# Fitting an antibody Fv to a DUF930 domain-containing protein

A surface that mixes charged side chains, small nonpolar patches and exposed backbone poses a chemical problem: a binder must cover the nonpolar parts while compensating the polar groups it strips of water. The site considered here, on a DUF930 domain-containing protein from Hyphomicrobiales, spreads such a mixture across helices and loops.

Target sequence: MVRTAVASIIAALILFSGPASASDKLQKHLEDILKRMDPATRLEQVCDAEAMKRINRDNRELRIDRSVVSAITEPRVKGDTLSGSGAAFRSRGKWYQYSFTCKATPDRLRVISFEYKVGHEIPEAQWSQHGLYQ

Starting antibody Fv: VH: EVQLVESGGGLVQPGRSLTLSCGASGFTFSDYAMHWVRQAPGKGLEWVSGILIGGGRTGYADSVKGRFIISRDNAKNSLYLHMRSLTAEDTALYYCAKTLGEGDYGFHALGYWGQGTLVTVSS VL: QSVLTQPPSVSAAPGQKVAISCSGSTSIFEEYYVSWYQQFPGTAPKLLLYDNNKRPSGIPDRFSGSKSGTSATLGITGLQTGDEAVYFCSTRQSLWITLLFGGGTKLTVL

This is the structural model for those sequences.
């Protein structure tokens, strides 16, 4: 089970982001997109975007272009915090499992805190059952 | 003038396979999530499967998981449902549906529906 | 094992109003938007409302929606004989790609 379009848009814009003023304009555009979503989807999408931002920043060689926090298992929502151990990201055409804890603002437009741990590569034979693609 | 035209339905024996197609026109097919919804004669609506705009991200109802495969070909503006191991419980009119809004964030609202293609599974 | 529960039928006279309920779990209704569909006999369903209370283009404002707690409601005012149809609610049931339909409510206009 996977979410792609908004996460891809957010991820591409984040990876493309330049200085703070350009980032502010981009952030407002992303918030407008997020406001169209139901609360659960908004939380999922903003956390996927933050995962890509943080993991790419910490591991520039990975060049992550997709994240799906709900890929392998359904993450848990508690208040405005989303957490799980069945998330996946795409790096150079391959998918890797990760675990995370993501706390958002009450409107779920921004991430307050994000923690993660990168896990194993997901064998290609398992991609289709999780809706993952190259 | 969104148009969705389902085809490929028919009478099949239990245990057989069938592929449904949905031809789409009047919109940019690749920008919208797509769904299959079925309705058994005299019954309500049952969501079957959905596919996101990227084409690789899919979901299935528990009743069809492992037996049905949804796919899309954005170059041909076509949605498919590959059905295997069919049973009498799969007898229904199968609708192709397009989300109201672009992208995957609106996939929950099915704005446009085809007229359906009938699948009858009987010995 | 989430279920959306609707009354099987409702009825009212032309010009009156009706409310059609859709009951579900708090976890679904707190986190996900409700859509409503109208289906006339022998035709495909038509999206009537989305995102709880928004009308697509072409749907008159006598159709309205609300959601609170464990229930969503479709309201129809100024009832017309042409409103006789089956009405379905729908929502997601998880963060995964899934949809769930209610059992449908047959509206009879007397």
């Amino acid at each position: 089970m996977v979410r792609t379009a908004v996460a891809s848009i957010i991820a591409a814009l984040i990876l493309f982001s330049g200085p703070a003023s350009a980032s502010d304009k981009l952030q407002k555009h992303l918030e407008d997109i997020l406001k169209r979503m139901d609360p659960a989807t908004r939380l999922e999408q903003v956390c996927d975007a933050e995962a890509m931002k943080r993991i790419n920043r910490d591991n520039r060689e990975l060049r992550i272009d997709r994240s799906v926090v709900s890929a392998i298992t359904e993450p848990r929502v508690k208040g405005d915090t989303l957490s799980g151990s069945g998330a996946a990201f795409r790096s150079r055409g391959k998918w890797y499992q990760y675990s995370f804890t993501c706390k958002a603002t009450p409107d779920r437009l921004r991430v307050i805190s994000f923690e993660y741990k990168v896990g194993h590569e997901i064998p290609e034979a398992q991609w289709s059952q999780h809706g993952l693609y190259q | 003038e969104v148009q969705l035209v389902e085809s490929g339905g028919g009478l099949v024996q239990p245990g057989r396979s069938l592929t449904l197609s949905c031809g789409a026109s009047g919109f940019t097919f690749s920008d919208y999530a797509m769904h299959w919804v079925r309705q058994a004669p005299g019954k309500g609506l049952e969501w079957v499967s959905g596919i996101l705009i990227g084409g690789g991200r899919t979901g299935y109802a528990d009743s069809v998981k492992g037996r049905f495969i949804i796919s899309r070909d954005n170059a041909k503006n076509s949605l498919y449902l590959h059905m295997r191991s069919l049973t009498a419980e799969d007898t229904a009119l199968y609708y192709c549906a397009k989300t109201l809004g672009e992208g995957d964030y609106g996939f929950h609202a099915l704005g446009y529906w085809g007229q359906g293609t009938l699948v009858t599974v009987s010995s | 094992q989430s279920v959306l529960t609707q009354p099987p039928s409702v009825s009212a006279a032309p010009g009156q109003k009706v409310a059609i309920s859709c009951s579900g779990s708090t976890s679904i209704f707190e986190e996900y938007y409700v859509s409503w569909y109208q289906q006339f006999p022998g035709t495909a369903p038509k999206l009537l409302l989305y995102d709880n209370n928004k009308r697509p283009s072409g749907i008159p404002d006598r159709f309205s929606g609300s959601k609170s707690g464990t229930s969503a409601t479709l309201g129809i005012t100024g009832l017309q004989t042409g409103d006789e149809a089956v009405y379905f609610c729908s929502t997601r049931q998880s963060l995964w790609i899934t949809l769930l339909f209610g059992g449908g409510t047959k509206l009879t206009v007397l």

All complexes described here are computed models, and all binding outcomes are predictions drawn from them, not measurements. The prefixes H: and L: mark the binder's heavy and light chains, and target residues have no prefix. Numbering is sequential along each chain and follows no antibody scheme.

Initially, CDR-L1 lies against M37 through A40, while CDR-L3 reaches from D38 and T41 to the loop spanning S70 to P75. The heavy chain adds H:R57 against V68 and H:Y105 against V6, R36 and M37. Each mutant is built from and compared with the incumbent, the best design so far.

## H:I53G + L:Y33W

L:Y33 rests on M37, D38 and P39 and hydrogen-bonds to the M37 backbone, whereas H:I53 has no stable contact. Our model estimates that the pair boosts binding, and this mutant becomes the incumbent.

Tryptophan gives up the hydrogen bond but extends the packing to R36, and H:R57 gains bonds to the backbone of S70 and H130. The broader ring plausibly covers this stretch better, although neither substitution is tested alone.

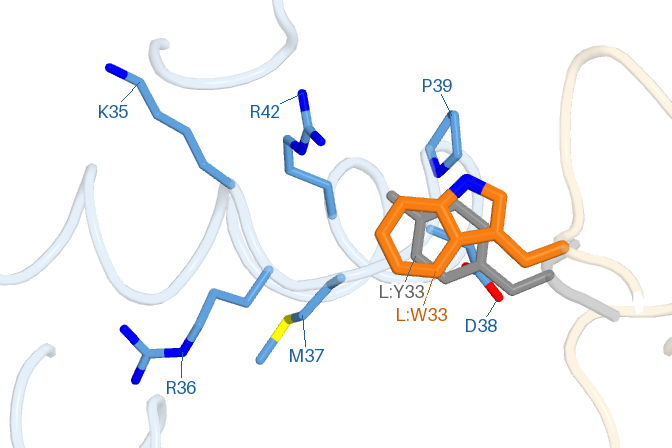
L:Y33W beside R36, M37, D38 and P39, with the old side chain gray, the new one orange and target residues blue. Throughout, dashed lines are the polar contacts of just the one model drawn; a bond that most other predictions lack is treated as absent in the text.

## H:E102S + H:H108G + L:W33Y + L:T98Y

Of the residues replaced, only L:W33 steadily engages the target, along R36 to P39. With these substitutions installed, the Fv is predicted to be an inferior binder, and the incumbent stays.

Tyrosine recovers its bond to M37 but loses R36, and H:R57 releases H130. New H:Y105 bonds to E44 and D48 apparently fail to compensate. This fits a preference for tryptophan without isolating it.

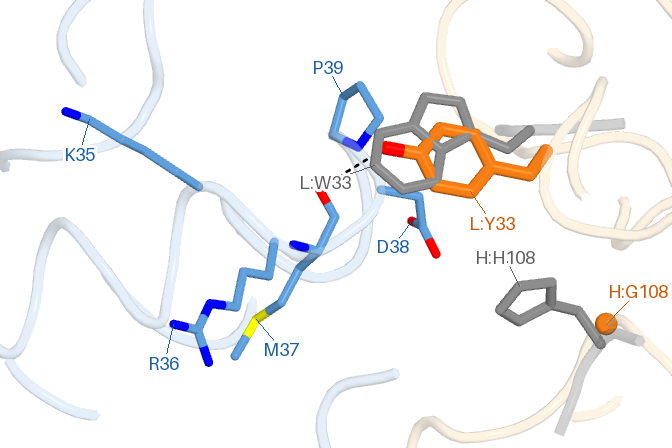
L:W33Y and H:H108G, with target residues K35 through P39.

## L:W33Q + L:S94N + L:L95I + L:W96F

L:W33 covers R36 to P39, and L:S94 grazes E74. L:L95 lies against A40, E44 and P75, its backbone bonded to E74, while L:W96 covers I72 to E74 and bonds to the S70 backbone. Relative to the incumbent, this set is predicted to strongly disfavor complex formation, and it is discarded.

No reliable pose emerges, so the new contacts are unknown. Shrinking both tryptophans may remove too much packing at once.

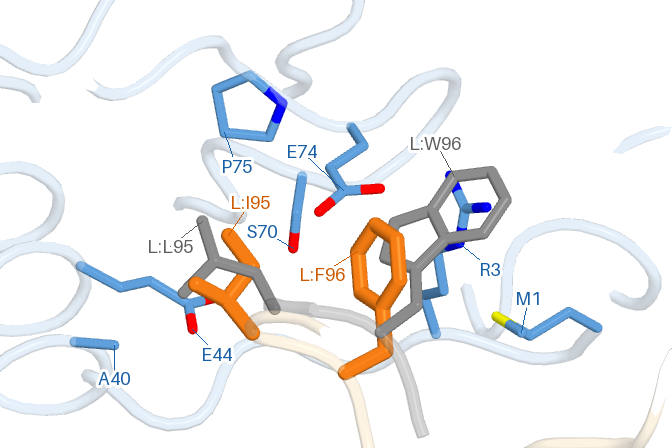
L:L95I and L:W96F, shown with A40, E44, S70, E74 and P75.

## H:D104E + L:R92I + L:S94R + L:L95Y

L:R92 forms a salt bridge with D38 and a hydrogen bond to T41. L:S94 and L:L95 meet E74, the leucine also touching A40, E44 and P75, and H:D104 has no steady partner. With these substitutions, the binder is expected to grip the target far worse, so the incumbent stands.

The mutant cannot be placed with confidence. Isoleucine cannot reproduce arginine's polar bonds, and the bulkier CDR-L3 neighbors may crowd the interface.

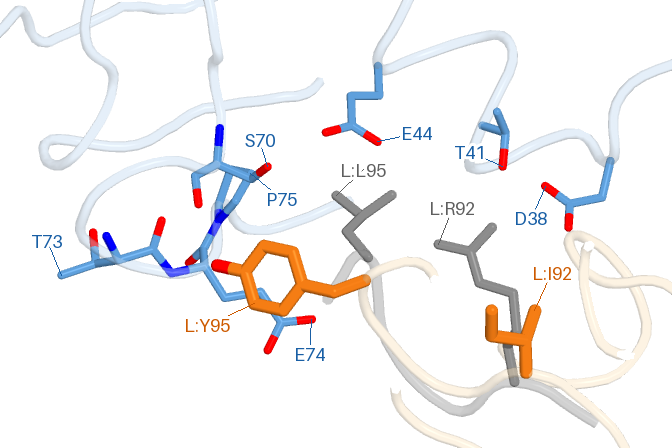
L:L95Y and L:R92I laid onto the incumbent's pose, near D38, T41, E44, E74 and P75.

## H:L52I + H:G111A + L:W96R

L:W96 lies along I72 to E74 and bonds to the S70 backbone; neither heavy-chain residue makes lasting contact. The predicted outcome, with the incumbent as the point of comparison, is a wash, and nothing is kept.

Arginine hydrogen-bonds to the backbone of S70, A71 and I72, but the tryptophan packing disappears, as does the L:R92 bridge to D38. These changes may roughly cancel.

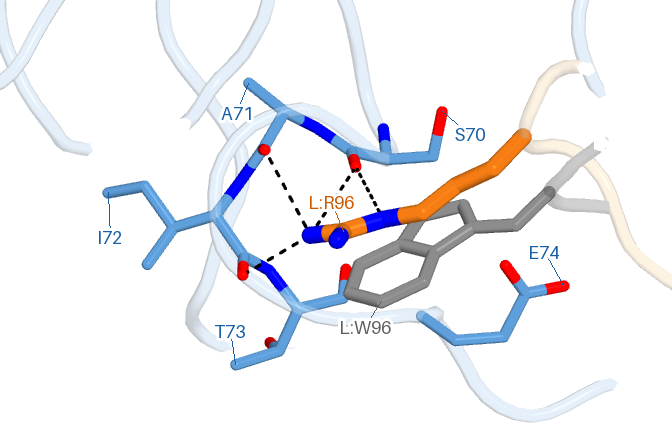
L:W96R beside the target loop from S70 to E74.

## H:G54L + H:H108N + L:W96R

L:W96, on the S70 to E74 loop, is again replaced alongside two residues without steady contacts. Our model estimates that this combination improves binding, making it the incumbent.

Arginine again bonds to the backbone of S70, A71 and I72, as suits a donor-rich side chain facing carbonyls. It now also packs against E74 and bonds to it through its own backbone. H:L54 brushes R3, H:N108 brushes D38, and H:R57 trades its bonds to target backbone for a different bond to S70. Since L:W96R also appears in a neutral mutant, the gain probably depends on the accompanying substitutions.

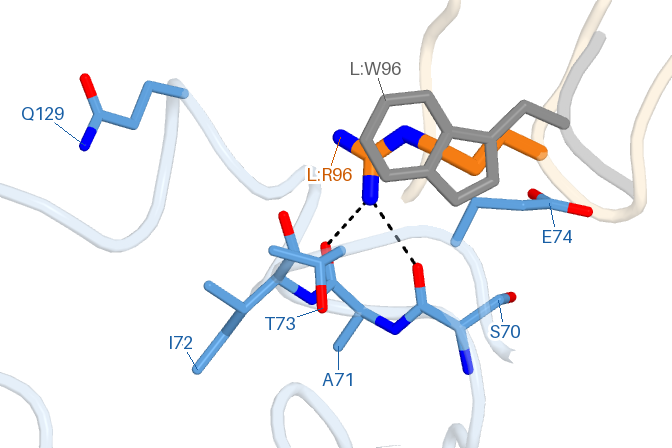
L:W96R with S70 through E74 and Q129.

## H:F29L + L:N52D

Neither H:F29 in CDR-H1 nor L:N52 in CDR-L2 consistently touches the target. With both substitutions installed, the Fv is predicted to be an equivalent binder, and the incumbent remains.

The replacements find no partners either. Elsewhere, H:R57 gains Y133, H:E102 gains T4 and L:W33 loses P39, with no evident net effect.

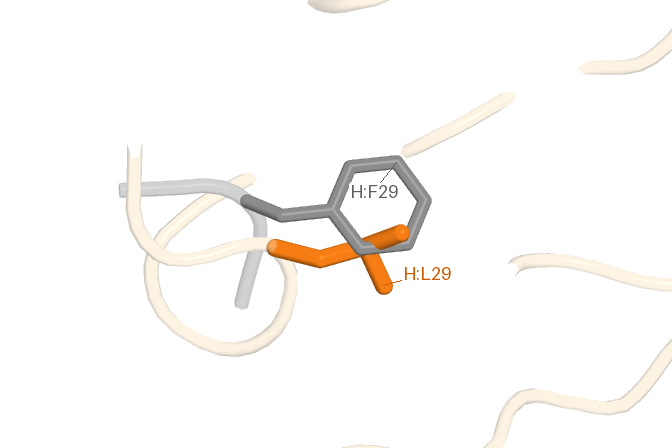
H:F29L, with no target residue near enough to draw.

## H:G101I + L:L99R

Both original residues sit in CDR3 loops without stable target contacts. Relative to the incumbent, the pair seems to leave modeled complex formation unaffected, and it is not retained.

H:I101 just reaches R36, L:R99 has no partner, and H:D31 settles against R3. These additions are presumably too marginal to matter.

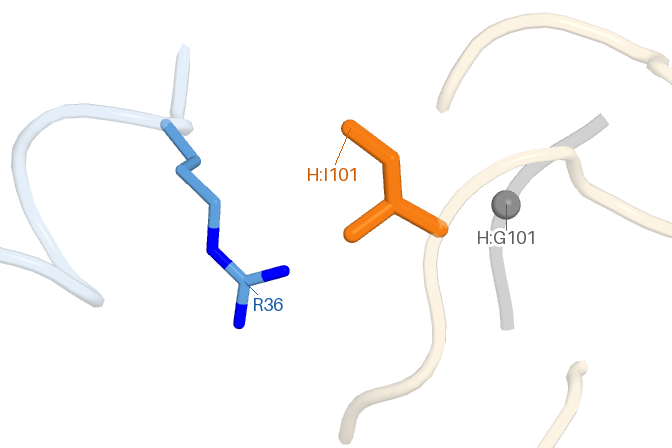
H:G101I next to R36.

## H:D104F + H:F107Y + L:I97K + L:L99R

In the incumbent, H:D104 skims T4 and R66, and the other three lack persistent contacts. With these substitutions, the binder is computed to grip the target better, and all four are carried forward.

H:F104 meets a nonpolar patch of V6, A7, I33 and M37, while the other new residues remain unengaged. The pose shifts: H:T58 forms a backbone-to-backbone bond with G131, L:R92 switches its salt bridge from D38 to E44, and L:R96 adds packing against S70. Burial of the phenyl ring is one possible explanation, and the wider rearrangement is another.

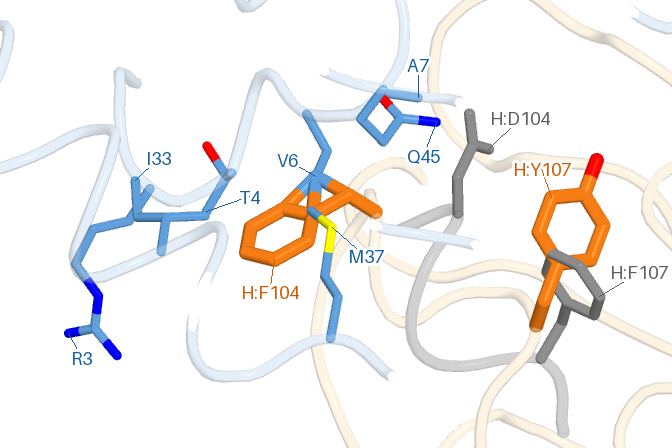
H:D104F and H:F107Y, with target residues including V6, A7, I33 and M37.

## H:G103N + L:S94K + L:L95H + L:R96S

H:G103 lightly contacts T4. The three light-chain residues all hydrogen-bond to E74, with L:L95 also against A40, E44 and P75, and L:R96 holding the S70 to I72 backbone. The predicted outcome against the incumbent is a large loss, and the mutant is dropped.

The model yields no dependable pose. Serine is probably too short to replace arginine's network, and histidine may suit the leucine's niche poorly.

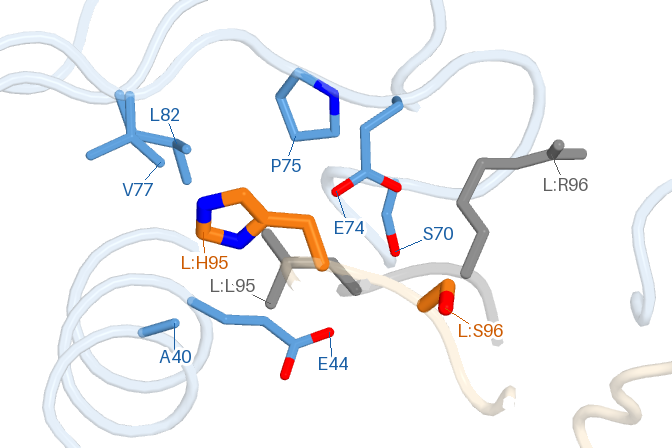
L:L95H and L:R96S laid onto the incumbent's pose, near A40, E44, S70, E74 and P75.

## H:G55S + L:S94K

H:G55 grazes R66 and Y133, and L:S94 hydrogen-bonds to E74. Our model estimates that the pair sharply diminishes binding, leaving the incumbent in place.

Lysine might seem a natural partner for E74, but no trustworthy pose results. Its length may be hard to accommodate, or CDR-H2 may need glycine's compactness and flexibility; the two effects cannot be separated.

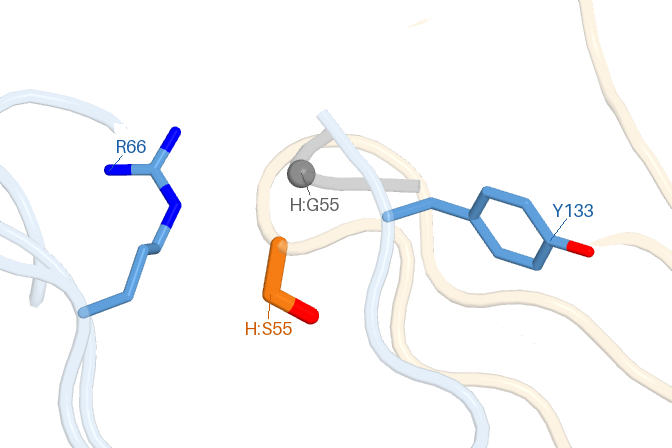
H:G55S with R66 and Y133.

## H:L54R + H:F104D + L:W33Y + L:R96K

H:L54 brushes T4, H:F104 occupies the nonpolar patch, L:W33 spans R36 to P39, and L:R96 holds S70 to E74. With these substitutions installed, the Fv is expected to prove an inferior binder, and none is adopted.

H:R54 only skims A5, H:D104 leaves the patch, and L:Y33 again exchanges R36 packing for a bond to M37. Lysine still lies along the loop, bonding to A71 and E74, but loses the bonds to S70 and I72. Several of these losses may add together.

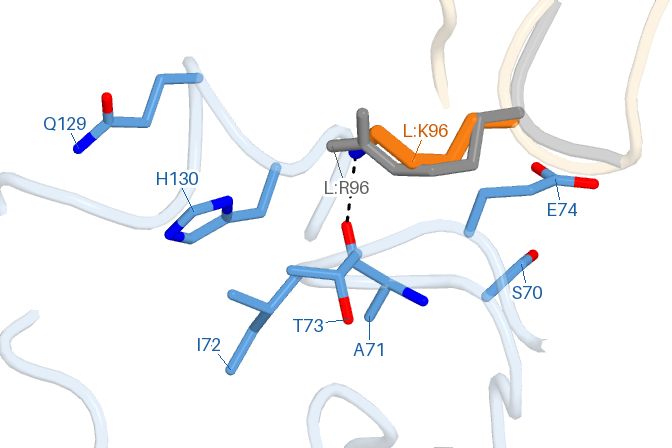
L:R96K with S70 through E74, Q129 and H130.

## L:E31W + L:Y32V + L:R92K + L:R96L

L:E31 bonds to the A40 backbone and pairs with R108, and L:Y32 rests on A40. L:R92 engages T41 and E44, and L:R96 the S70 to E74 loop. Relative to the incumbent, this set is predicted to strongly disfavor complex formation, and it is rejected.

In a shifted pose, L:W31 packs against P39, A40 and R108 without the salt bridge, and L:V32 makes only glancing contact. L:K92 keeps T41 and pairs with D38. L:L96 disengages, although L:K97 takes over bonds to S70 and A71. Replacing polar anchors with hydrophobic groups is a likely cause.

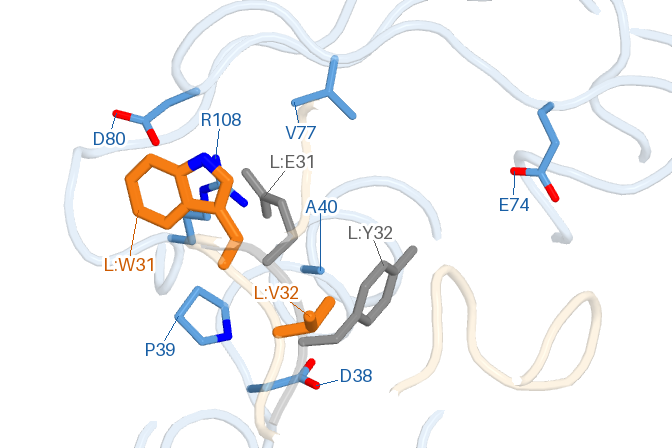
L:E31W and L:Y32V, with target residues including D38, P39, A40 and R108.

## H:F29L + H:E102A + H:F104D

H:F104 covers V6, A7, I33 and M37, H:E102 just reaches R3, and H:F29 has no stable contact. With these substitutions, the binder is predicted to grip the target about the same, so the incumbent is retained.

H:A102 packs against R3, while H:D104 loses the patch. Either the other substitutions compensate, or phenylalanine contributes less than its contacts suggest.

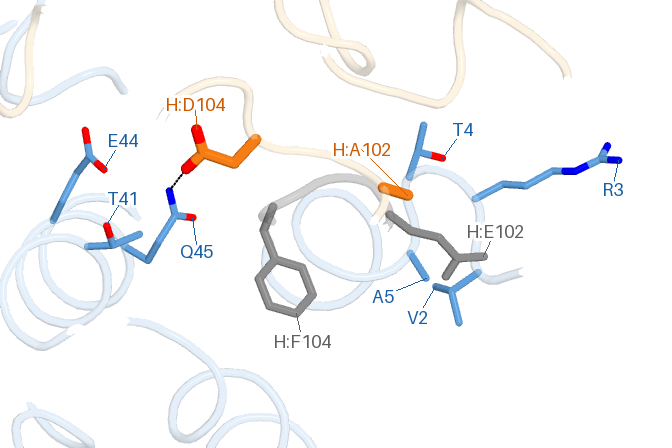
H:F104D and H:E102A, with V2 through A5, T41, E44 and Q45.

## The resulting design and what the target favors

The best design overall carries H:I53G + H:G54L + H:D104F + H:F107Y + H:H108N + L:Y33W + L:W96R + L:I97K + L:L99R. It is predicted to bind far better than the starting Fv, and its interface is modeled with confidence.

Final sequence: VH: EVQLVESGGGLVQPGRSLTLSCGASGFTFSDYAMHWVRQAPGKGLEWVSGILGLGGRTGYADSVKGRFIISRDNAKNSLYLHMRSLTAEDTALYYCAKTLGEGFYGYNALGYWGQGTLVTVSS VL: QSVLTQPPSVSAAPGQKVAISCSGSTSIFEEYWVSWYQQFPGTAPKLLLYDNNKRPSGIPDRFSGSKSGTSATLGITGLQTGDEAVYFCSTRQSLRKTRLFGGGTKLTVL

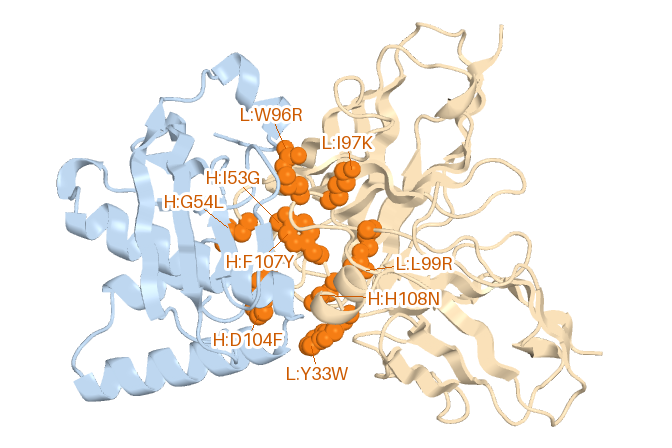
The whole final complex, with the target pale blue, the binder pale orange and side chains that differ from the start as orange spheres.

The predictions favor an interface carried mainly by the light chain, although every preference is inferred from grouped substitutions. In CDR-L1, they favor acidic L:E31 facing R108, aromatic L:Y32 on A40 and the broad ring of L:W33 across R36 to P39. In CDR-L3, they favor L:R92 beside T41 and an acidic partner, small polar L:S94 at E74, and aliphatic L:L95 between A40 and P75. L:R96 supplies hydrogen-bond donors to the S70 to I72 backbone, though tryptophan serves comparably in one background.

On the heavy chain, H:R57 packs against V68 and Y133, H:T58 bonds to G131 through its backbone, and H:Y105 rests on R36. H:F104 suits the nonpolar patch but appears replaceable.

The predictions argue against exchanging the light chain's charged anchors for hydrophobic residues, or enlarging L:S94 and H:G55 together. Above all, they favor preserving the chemistry of L:R92 and L:S94 through L:R96, since every large predicted loss alters at least one of these positions.